# Designing a Minibinder for a Rad60/SUMO-like Domain

A phenylalanine sits on an exposed strand of our target, a Rad60/SUMO-like domain-containing protein from Caenorhabditis. We approach it with an 84-residue minibinder. All structures and outcomes here are computed, and no experiment supports them.

Target sequence: MSKVEVVEEPRKLAVRVIKQNHLEIHYFIKPNTPMRLLKRQFARELAMDINKLCFLFGEHFVAFNDTAEKMGLRNLDVIRVFEIAVEQPGVYGVVQKRRTAE

Starting binder: QKKKKKMSLEELKKEAQKVLKNSFSPDELVQLIIQKKGKKIYWFFPSNGNSPEVKKKEEKIAKILQSASNKSIEEIIEILLEAL

Backbone model:
Amino acid sequence: MSKVEVVEEPRKLAVRVIKQNHLEIHYFIKPNTPMRLLKRQFARELAMDINKLCFLFGEHFVAFNDTAEKMGLRNLDVIRVFEIAVEQPGVYGVVQKRRTAE
Amino acid sequence: QKKKKKMSLEELKKEAQKVLKNSFSPDELVQLIIQKKGKKIYWFFPSNGNSPEVKKKEEKIAKILQSASNKSIEEIIEILLEAL
Repeated sequence: MSKVEVVEEPRKLAVRVIKQNHLEIHYFIKPNTPMRLLKRQFARELAMDINKLCFLFGEHFVAFNDTAEKMGLRNLDVIRVFEIAVEQPGVYGVVQKRRTAE
Repeated sequence: QKKKKKMSLEELKKEAQKVLKNSFSPDELVQLIIQKKGKKIYWFFPSNGNSPEVKKKEEKIAKILQSASNKSIEEIIEILLEAL
């Protein structure tokens, strides 16, 4: 029995999902909402195949079963969306190269 | 048009709360579209709600947001966060 003085508050949040120069949608979600709902809807609004899109929070890929609480998303945090480059199927790891020691 | 052309932020929050009543579930998704191909578009719709009750909520919220046309995007987000 921890006295988590938390008084409640599902702590709903708005997440900004941005594909630069293309589409910005603010999604209102709960901390335990599966990110697949957000990813699918954003792809639908883009009229693009979700498998051709990469969703990033900072340097972390957003997985289908992620949630805001698992990822540490806070209100108004940004998820950036990019198209997958077919020349190097693993180039998303190139995006990850940012987390290497700089 | 003597009707409501300029509601205060607090009035808008109360109206939105009456419609939504904090009934937002984890399997629901509400979106506000800010920009699409260089146009500013305001939309509100539940992504997974096709029930007549959800459609009614969508219609009522759309009317409230029409009354909020003079509010900033941040204020609209605030209205929705407090109602959802």

That phenylalanine is target F28. The binder's first strand pairs with target E24, H26 and F28 through backbone hydrogen bonds. The binder's third helix covers H26 and F28, while its loop residue L29 lies against target Y27, L37 and Q41. We compare each mutant with the incumbent, the best design so far.

## K37I

Problem: How is K37I predicted to compare with the starting binder?

Solution: It probably underperforms by a wide margin. Binder K37, on the first strand, has no lasting target contact, yet with isoleucine no reliable complex emerges. The contacts do not explain why.

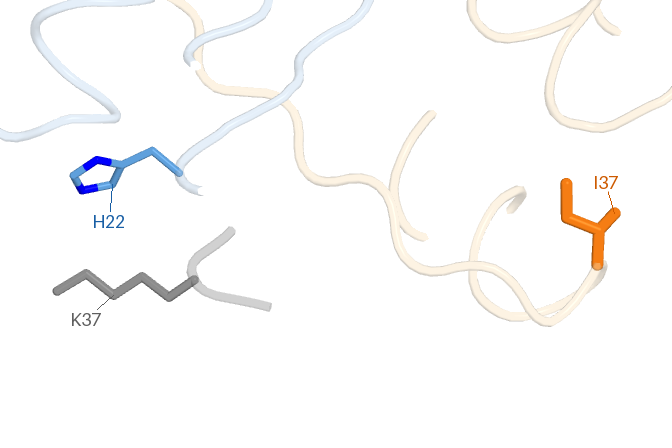
K37I overlaid on the earlier pose near target H22, with the old side chain gray, the new one orange and target residues blue. Here and below, any dashes link polar atoms that lie close in one sampled model; the text counts only contacts that most of the models share.

## L29P/V30T

Problem: Does L29P/V30T make the modelled binder stickier?

Solution: No, far less sticky in the prediction. Binder L29 rests on target Y27, L37 and Q41, and binder V30 pairs its backbone with target F28. The mutant has no dependable pose. Proline may distort the entry to the strand, though threonine could share the blame.

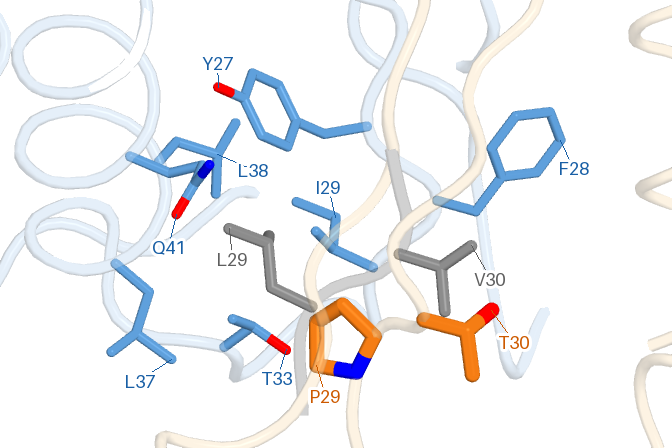
L29P/V30T with target Y27, F28, L37 and Q41.

## I77T

Problem: True or false: I77T is predicted to bind less tightly than the incumbent.

Solution: False; it is predicted to bind more tightly. On the binder's third helix, isoleucine lies against target H26, F28 and L76. Threonine still touches F28 and L76 and hydrogen-bonds to H26. A small polar group seems to suit the histidine, even though binder F24 loses contacts with target F28, I29 and K30. I77T is carried forward.

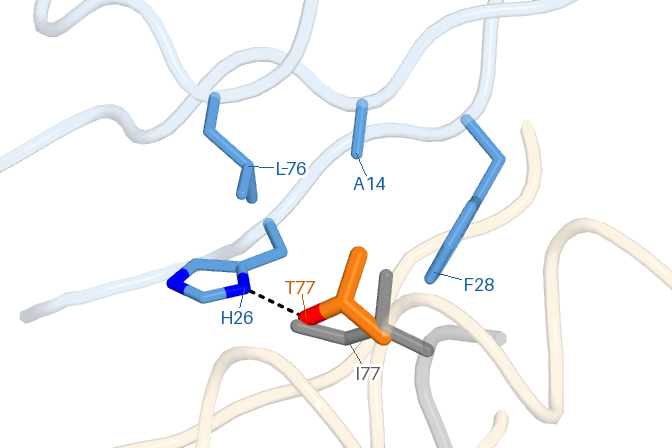
I77T with target H26, F28 and L76.

## S25K/V30Q/Q31A/K36R

Problem: Briefly: S25K/V30Q/Q31A/K36R and predicted binding?

Solution: Improves it. Binder loop position 25 stays clear of the target. On the first strand, position 30 loosens its hold on target F28, position 31 surrenders hydrogen bonds to target Y27 and E45, and position 36 loses its salt bridge to E45.

Elsewhere, binder W43 meets target F28, binder F44 meets target Q41, and binder E74 forms a salt bridge with target R16, while binder K37 and L84 lose backbone hydrogen bonds. The rearrangement may pay for the losses, but no single change can take credit. All four are kept.

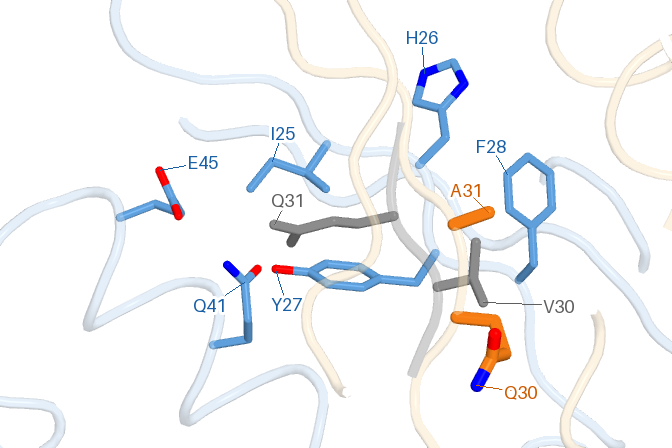
Q31A and V30Q with target Y27, F28 and E45.

## F24Q

Problem: Evaluate the predicted effect of F24Q against the incumbent.

Solution: It probably falls far short. In the incumbent, this binder loop ring lies on target K12, F28, I29 and K30. With glutamine, no convincing complex forms, perhaps because a polar amide cannot replace that broad nonpolar surface.

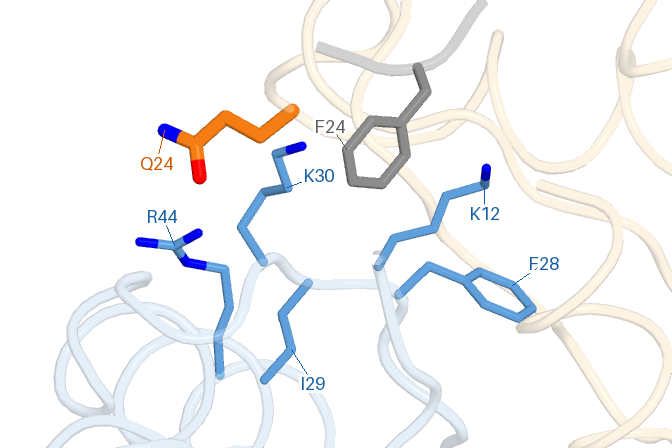
F24Q overlaid on the earlier pose with target K12, F28, I29 and K30.

## L29W/I34A

Problem: Is L29W/I34A expected to be stickier?

Solution: No, it is expected to be much less sticky. Binder W29 keeps leucine's partners and adds target I29. Binder position 34, which grazed target L23 and E24, now rests on I25, and the whole pose moves. A bulkier loop residue and a trimmed strand residue may together unseat the binder.

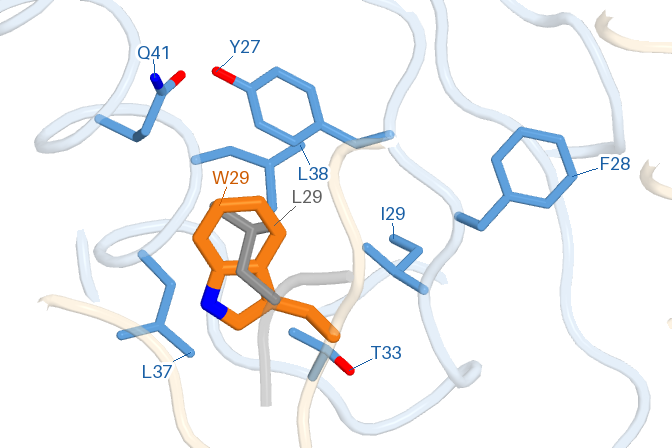
L29W with target Y27, I29, L37 and Q41.

## Q30E

Problem: True or false: Q30E weakens predicted binding.

Solution: True, the modelled binding is weaker. Binder Q30 only brushes target F28, whereas glutamate bonds to its backbone and forms a salt bridge with target K12. But the binder shifts: its F24 moves onto target Y27, L37 and L38, its L29 and F44 leave target Q41, and its W43 leaves F28. The charge pair apparently does not repay the displacement.

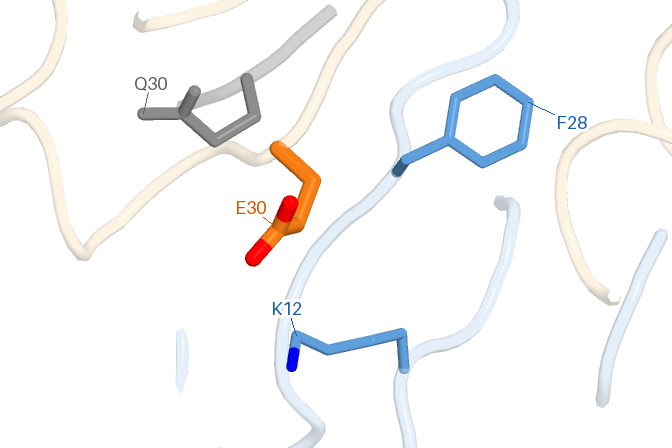
Q30E with target K12 and F28.

## F44R/P46V

Problem: What does F44R/P46V do to computed binding?

Solution: It improves it. Both original residues, on the binder's second strand, lean on target Q41. Binder R44 instead forms a salt bridge with target E45, and V46 makes no lasting contact. Binder W43, E74 and E78 lose contacts too. Meeting the helix's glutamate with a positive charge plausibly helps, although valine's part is untested. The pair joins the incumbent.

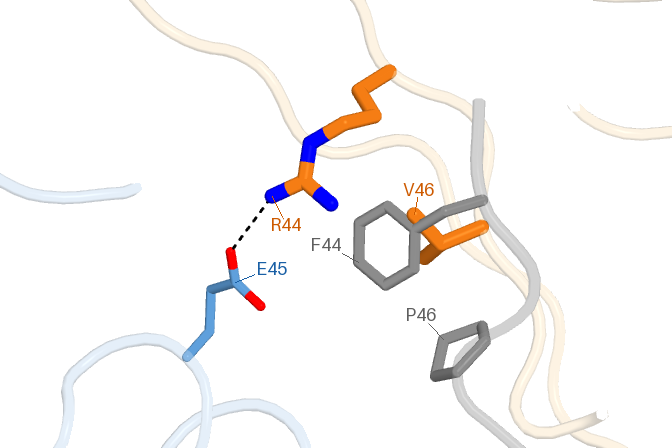
F44R/P46V with target E45, the old binder overlaid on the new pose.

## Q30L

Problem: How should Q30L fare against the incumbent in the model?

Solution: It probably does far worse. Binder L30 preserves the backbone bond to target F28 and adds packing there, as does binder F45. These gains do not explain the result. Among the residues tried at position 30 after the switch from valine, the predictions prefer to keep glutamine.

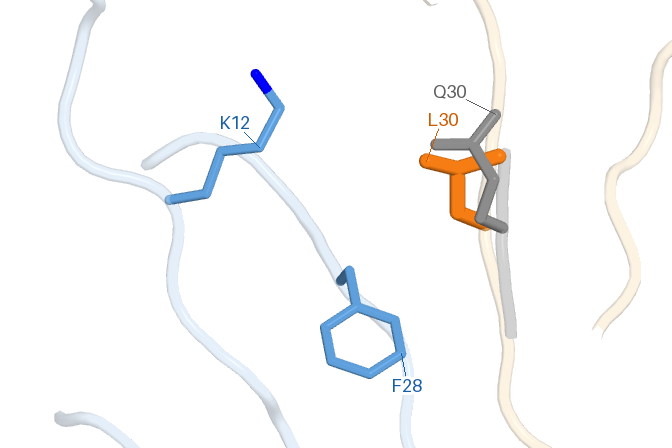
Q30L with target K12 and F28.

## I33P

Problem: Does I33P give a stickier predicted binder?

Solution: No, a far less sticky one by prediction. Binder I33 lies mid-strand against target I25 and E45, and proline leaves no credible pose. Proline lacks a backbone NH and fits strands poorly, so it probably disrupts the pairing on either side.

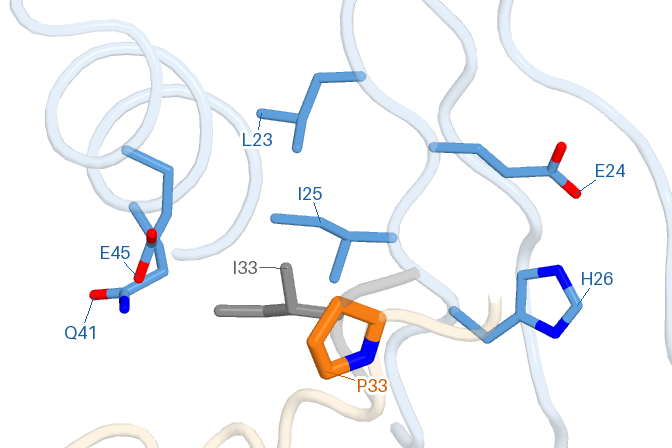
I33P with target E24, I25, H26 and E45.

## I33L/I34G/L80M/L81E

Problem: True or false: I33L/I34G/L80M/L81E binds less tightly in the model.

Solution: True, predicted binding is far weaker, with no trustworthy complex. In the incumbent, binder I33 touches target I25 and E45, and binder I34 pairs with target E24 and covers H26. Binder L80 and L81 cover target F28. Glycine may loosen the strand, and glutamate may put charge on a nonpolar patch, but we cannot separate the four changes.

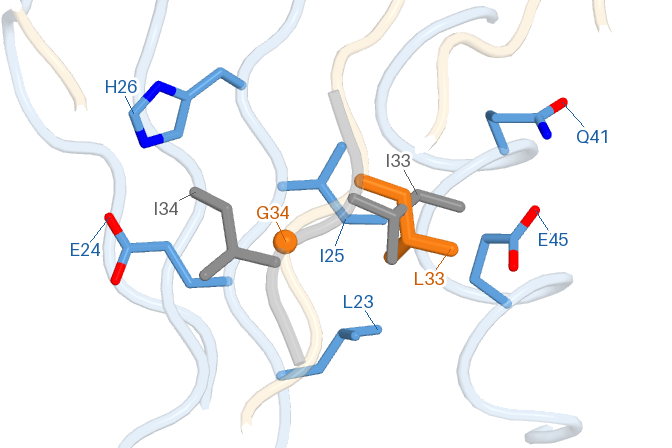
I33L and I34G with target E24, I25, H26 and E45.

## I33L/E74A/L81F/L84N

Problem: In brief: I33L/E74A/L81F/L84N and expected binding?

Solution: Impairs it severely. Binder L33 adds target L23 to its partners, and position 74 touches nothing steadily either way. Binder F81 retains target K12, L13 and F28 and gains a backbone hydrogen bond to K12. Binder position 84 loses its own such bond and nearly leaves F28. Uncovering that ring may be costly, but the cause is not isolated.

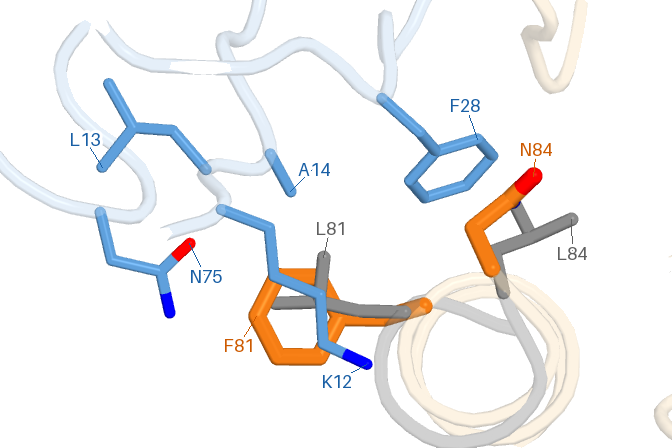
L81F and L84N with target K12, L13 and F28.

## L29V/L32Y

Problem: Weigh L29V/L32Y against the incumbent: what is predicted?

Solution: It probably underperforms badly. Binder V29 touches target I29 and L37 but no longer reaches Y27 or Q41. Binder Y32 keeps leucine's backbone bond to target H26 and its packing on F28. Valine may be too short for the space between the target's strand and helix, though tyrosine's bulk could also matter.

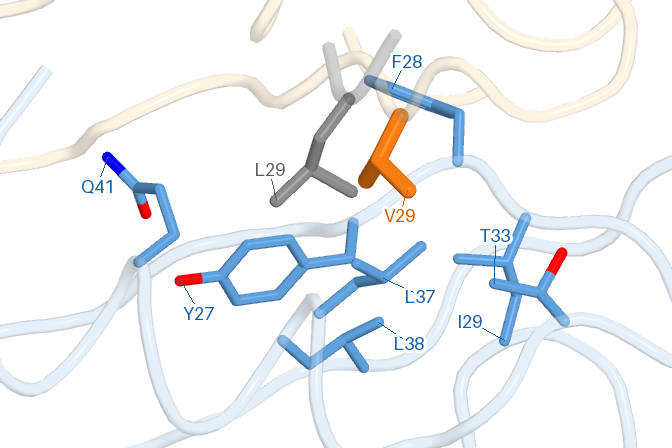
L29V with target Y27, I29, L37 and Q41.

## R36E/L81K

Problem: Is the binder predicted to be stickier with R36E/L81K?

Solution: No, it is predicted to be much less sticky and finds no reliable pose. Binder R36 skims target E24, and binder L81 sits on target K12, L13 and F28. Each change could bring like charges together, glutamate near E24 and lysine near K12, and either might suffice.

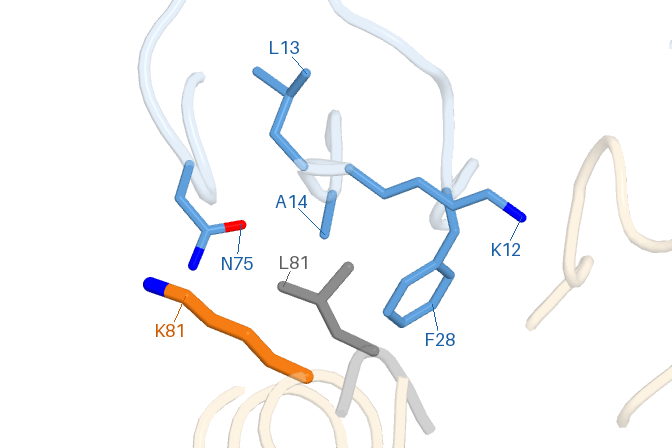
L81K with target K12, L13 and F28.

## Q66N/E78M

Problem: True or false: Q66N/E78M lowers computed affinity.

Solution: False; computed affinity rises. Binder position 66, on the second helix, has no steady contact before or after. On the third helix, M78 reaches target L76, which glutamate did not hold. Binder D27 also gains a salt bridge to target K30, and binder L29 reaches target L38. Nonpolar methionine against leucine is a plausible contributor, though it is not tested alone. Both changes are carried forward.

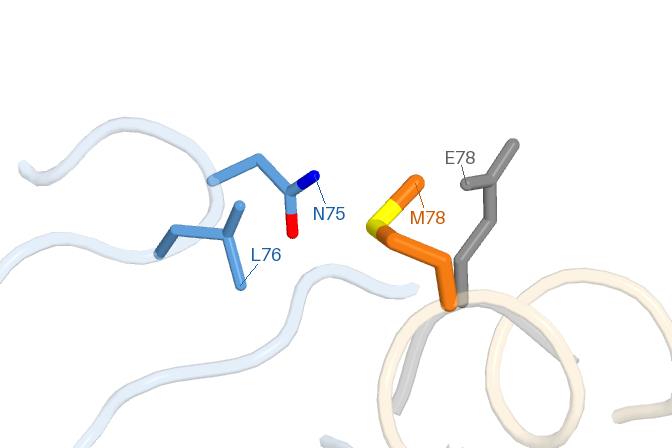
E78M with target N75 and L76.

## P26L/A31K/R44Y/L81F

Problem: In a phrase: P26L/A31K/R44Y/L81F and modelled binding?

Solution: Greatly impairs it. Binder position 26 lets go of target E9, and binder Y44 loses the salt bridge to target E45. Binder K31 takes over that bridge and hydrogen-bonds to target Q41, but approaches the target's own positive R44. Binder F81 adds target N75, while binder D27 loses its bridge to target K30. Repulsion and lost contacts may together outweigh the gains.

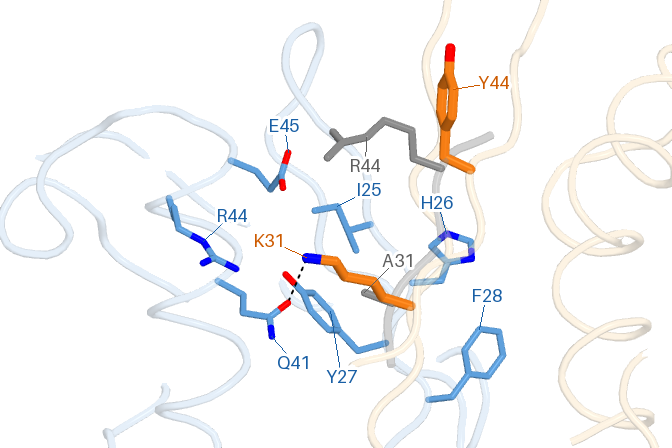
A31K and R44Y with target Y27, Q41, R44 and E45.

## A31Q/T77Y

Problem: Assess the predicted standing of A31Q/T77Y beside the incumbent.

Solution: It probably ranks far lower, and no dependable complex appears. Binder A31 rests on target Y27, while binder T77 hydrogen-bonds to target H26 and touches F28. Glutamine at 31 was compatible with the starting pose, so tyrosine crowding those rings is the likelier cause, though unproven.

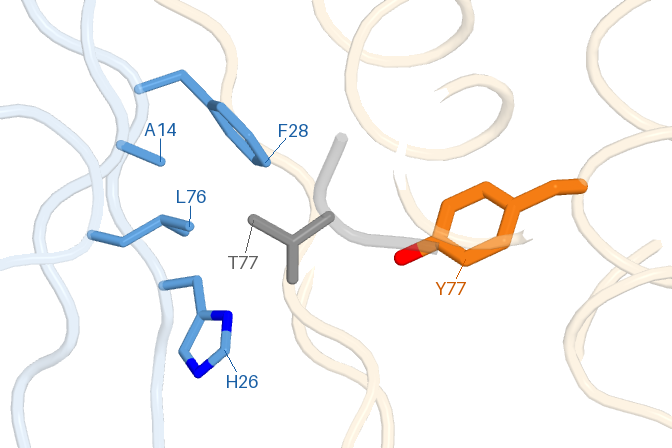
T77Y overlaid on the earlier pose with target H26, F28 and L76.

## What the target wants

The best design combines I77T, S25K/V30Q/Q31A/K36R, F44R/P46V and Q66N/E78M. It is predicted to bind far better than the start, with a confidently modelled interface.

Final binder: QKKKKKMSLEELKKEAQKVLKNSFKPDELQALIIQRKGKKIYWRFVSNGNSPEVKKKEEKIAKILNSASNKSIEEITMILLEAL

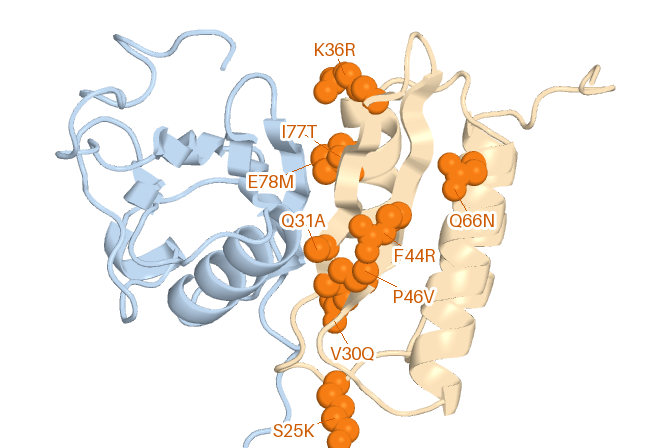
The final complex, with the target pale blue, the binder pale orange and side chains that differ from the start as orange spheres.

The predictions favor an unbroken binder strand, with Q30, L32 and I34 pairing with target F28, H26 and E24. They favor nonpolar cover for target F28 from binder L32, L80, L81 and L84. Beside the target's helix, they retain binder L29, small A31 and branched I33. Binder T77 offers a compact hydrogen-bonding partner for target H26, and binder M78 a nonpolar one for target L76.

Around the rim, the favored design pairs opposite charges: binder D27, R36 and R44 with target K30, E24 and E45, respectively.

The predictions argue against F24Q and K37I, although neither position is a steady contact in the final model, and against glutamate or leucine at binder position 30. They also disfavor proline in the pairing strand. On the weaker evidence of combined changes, they discourage resizing binder L29, putting charge or an aromatic ring at 81, and adding bulk at 77.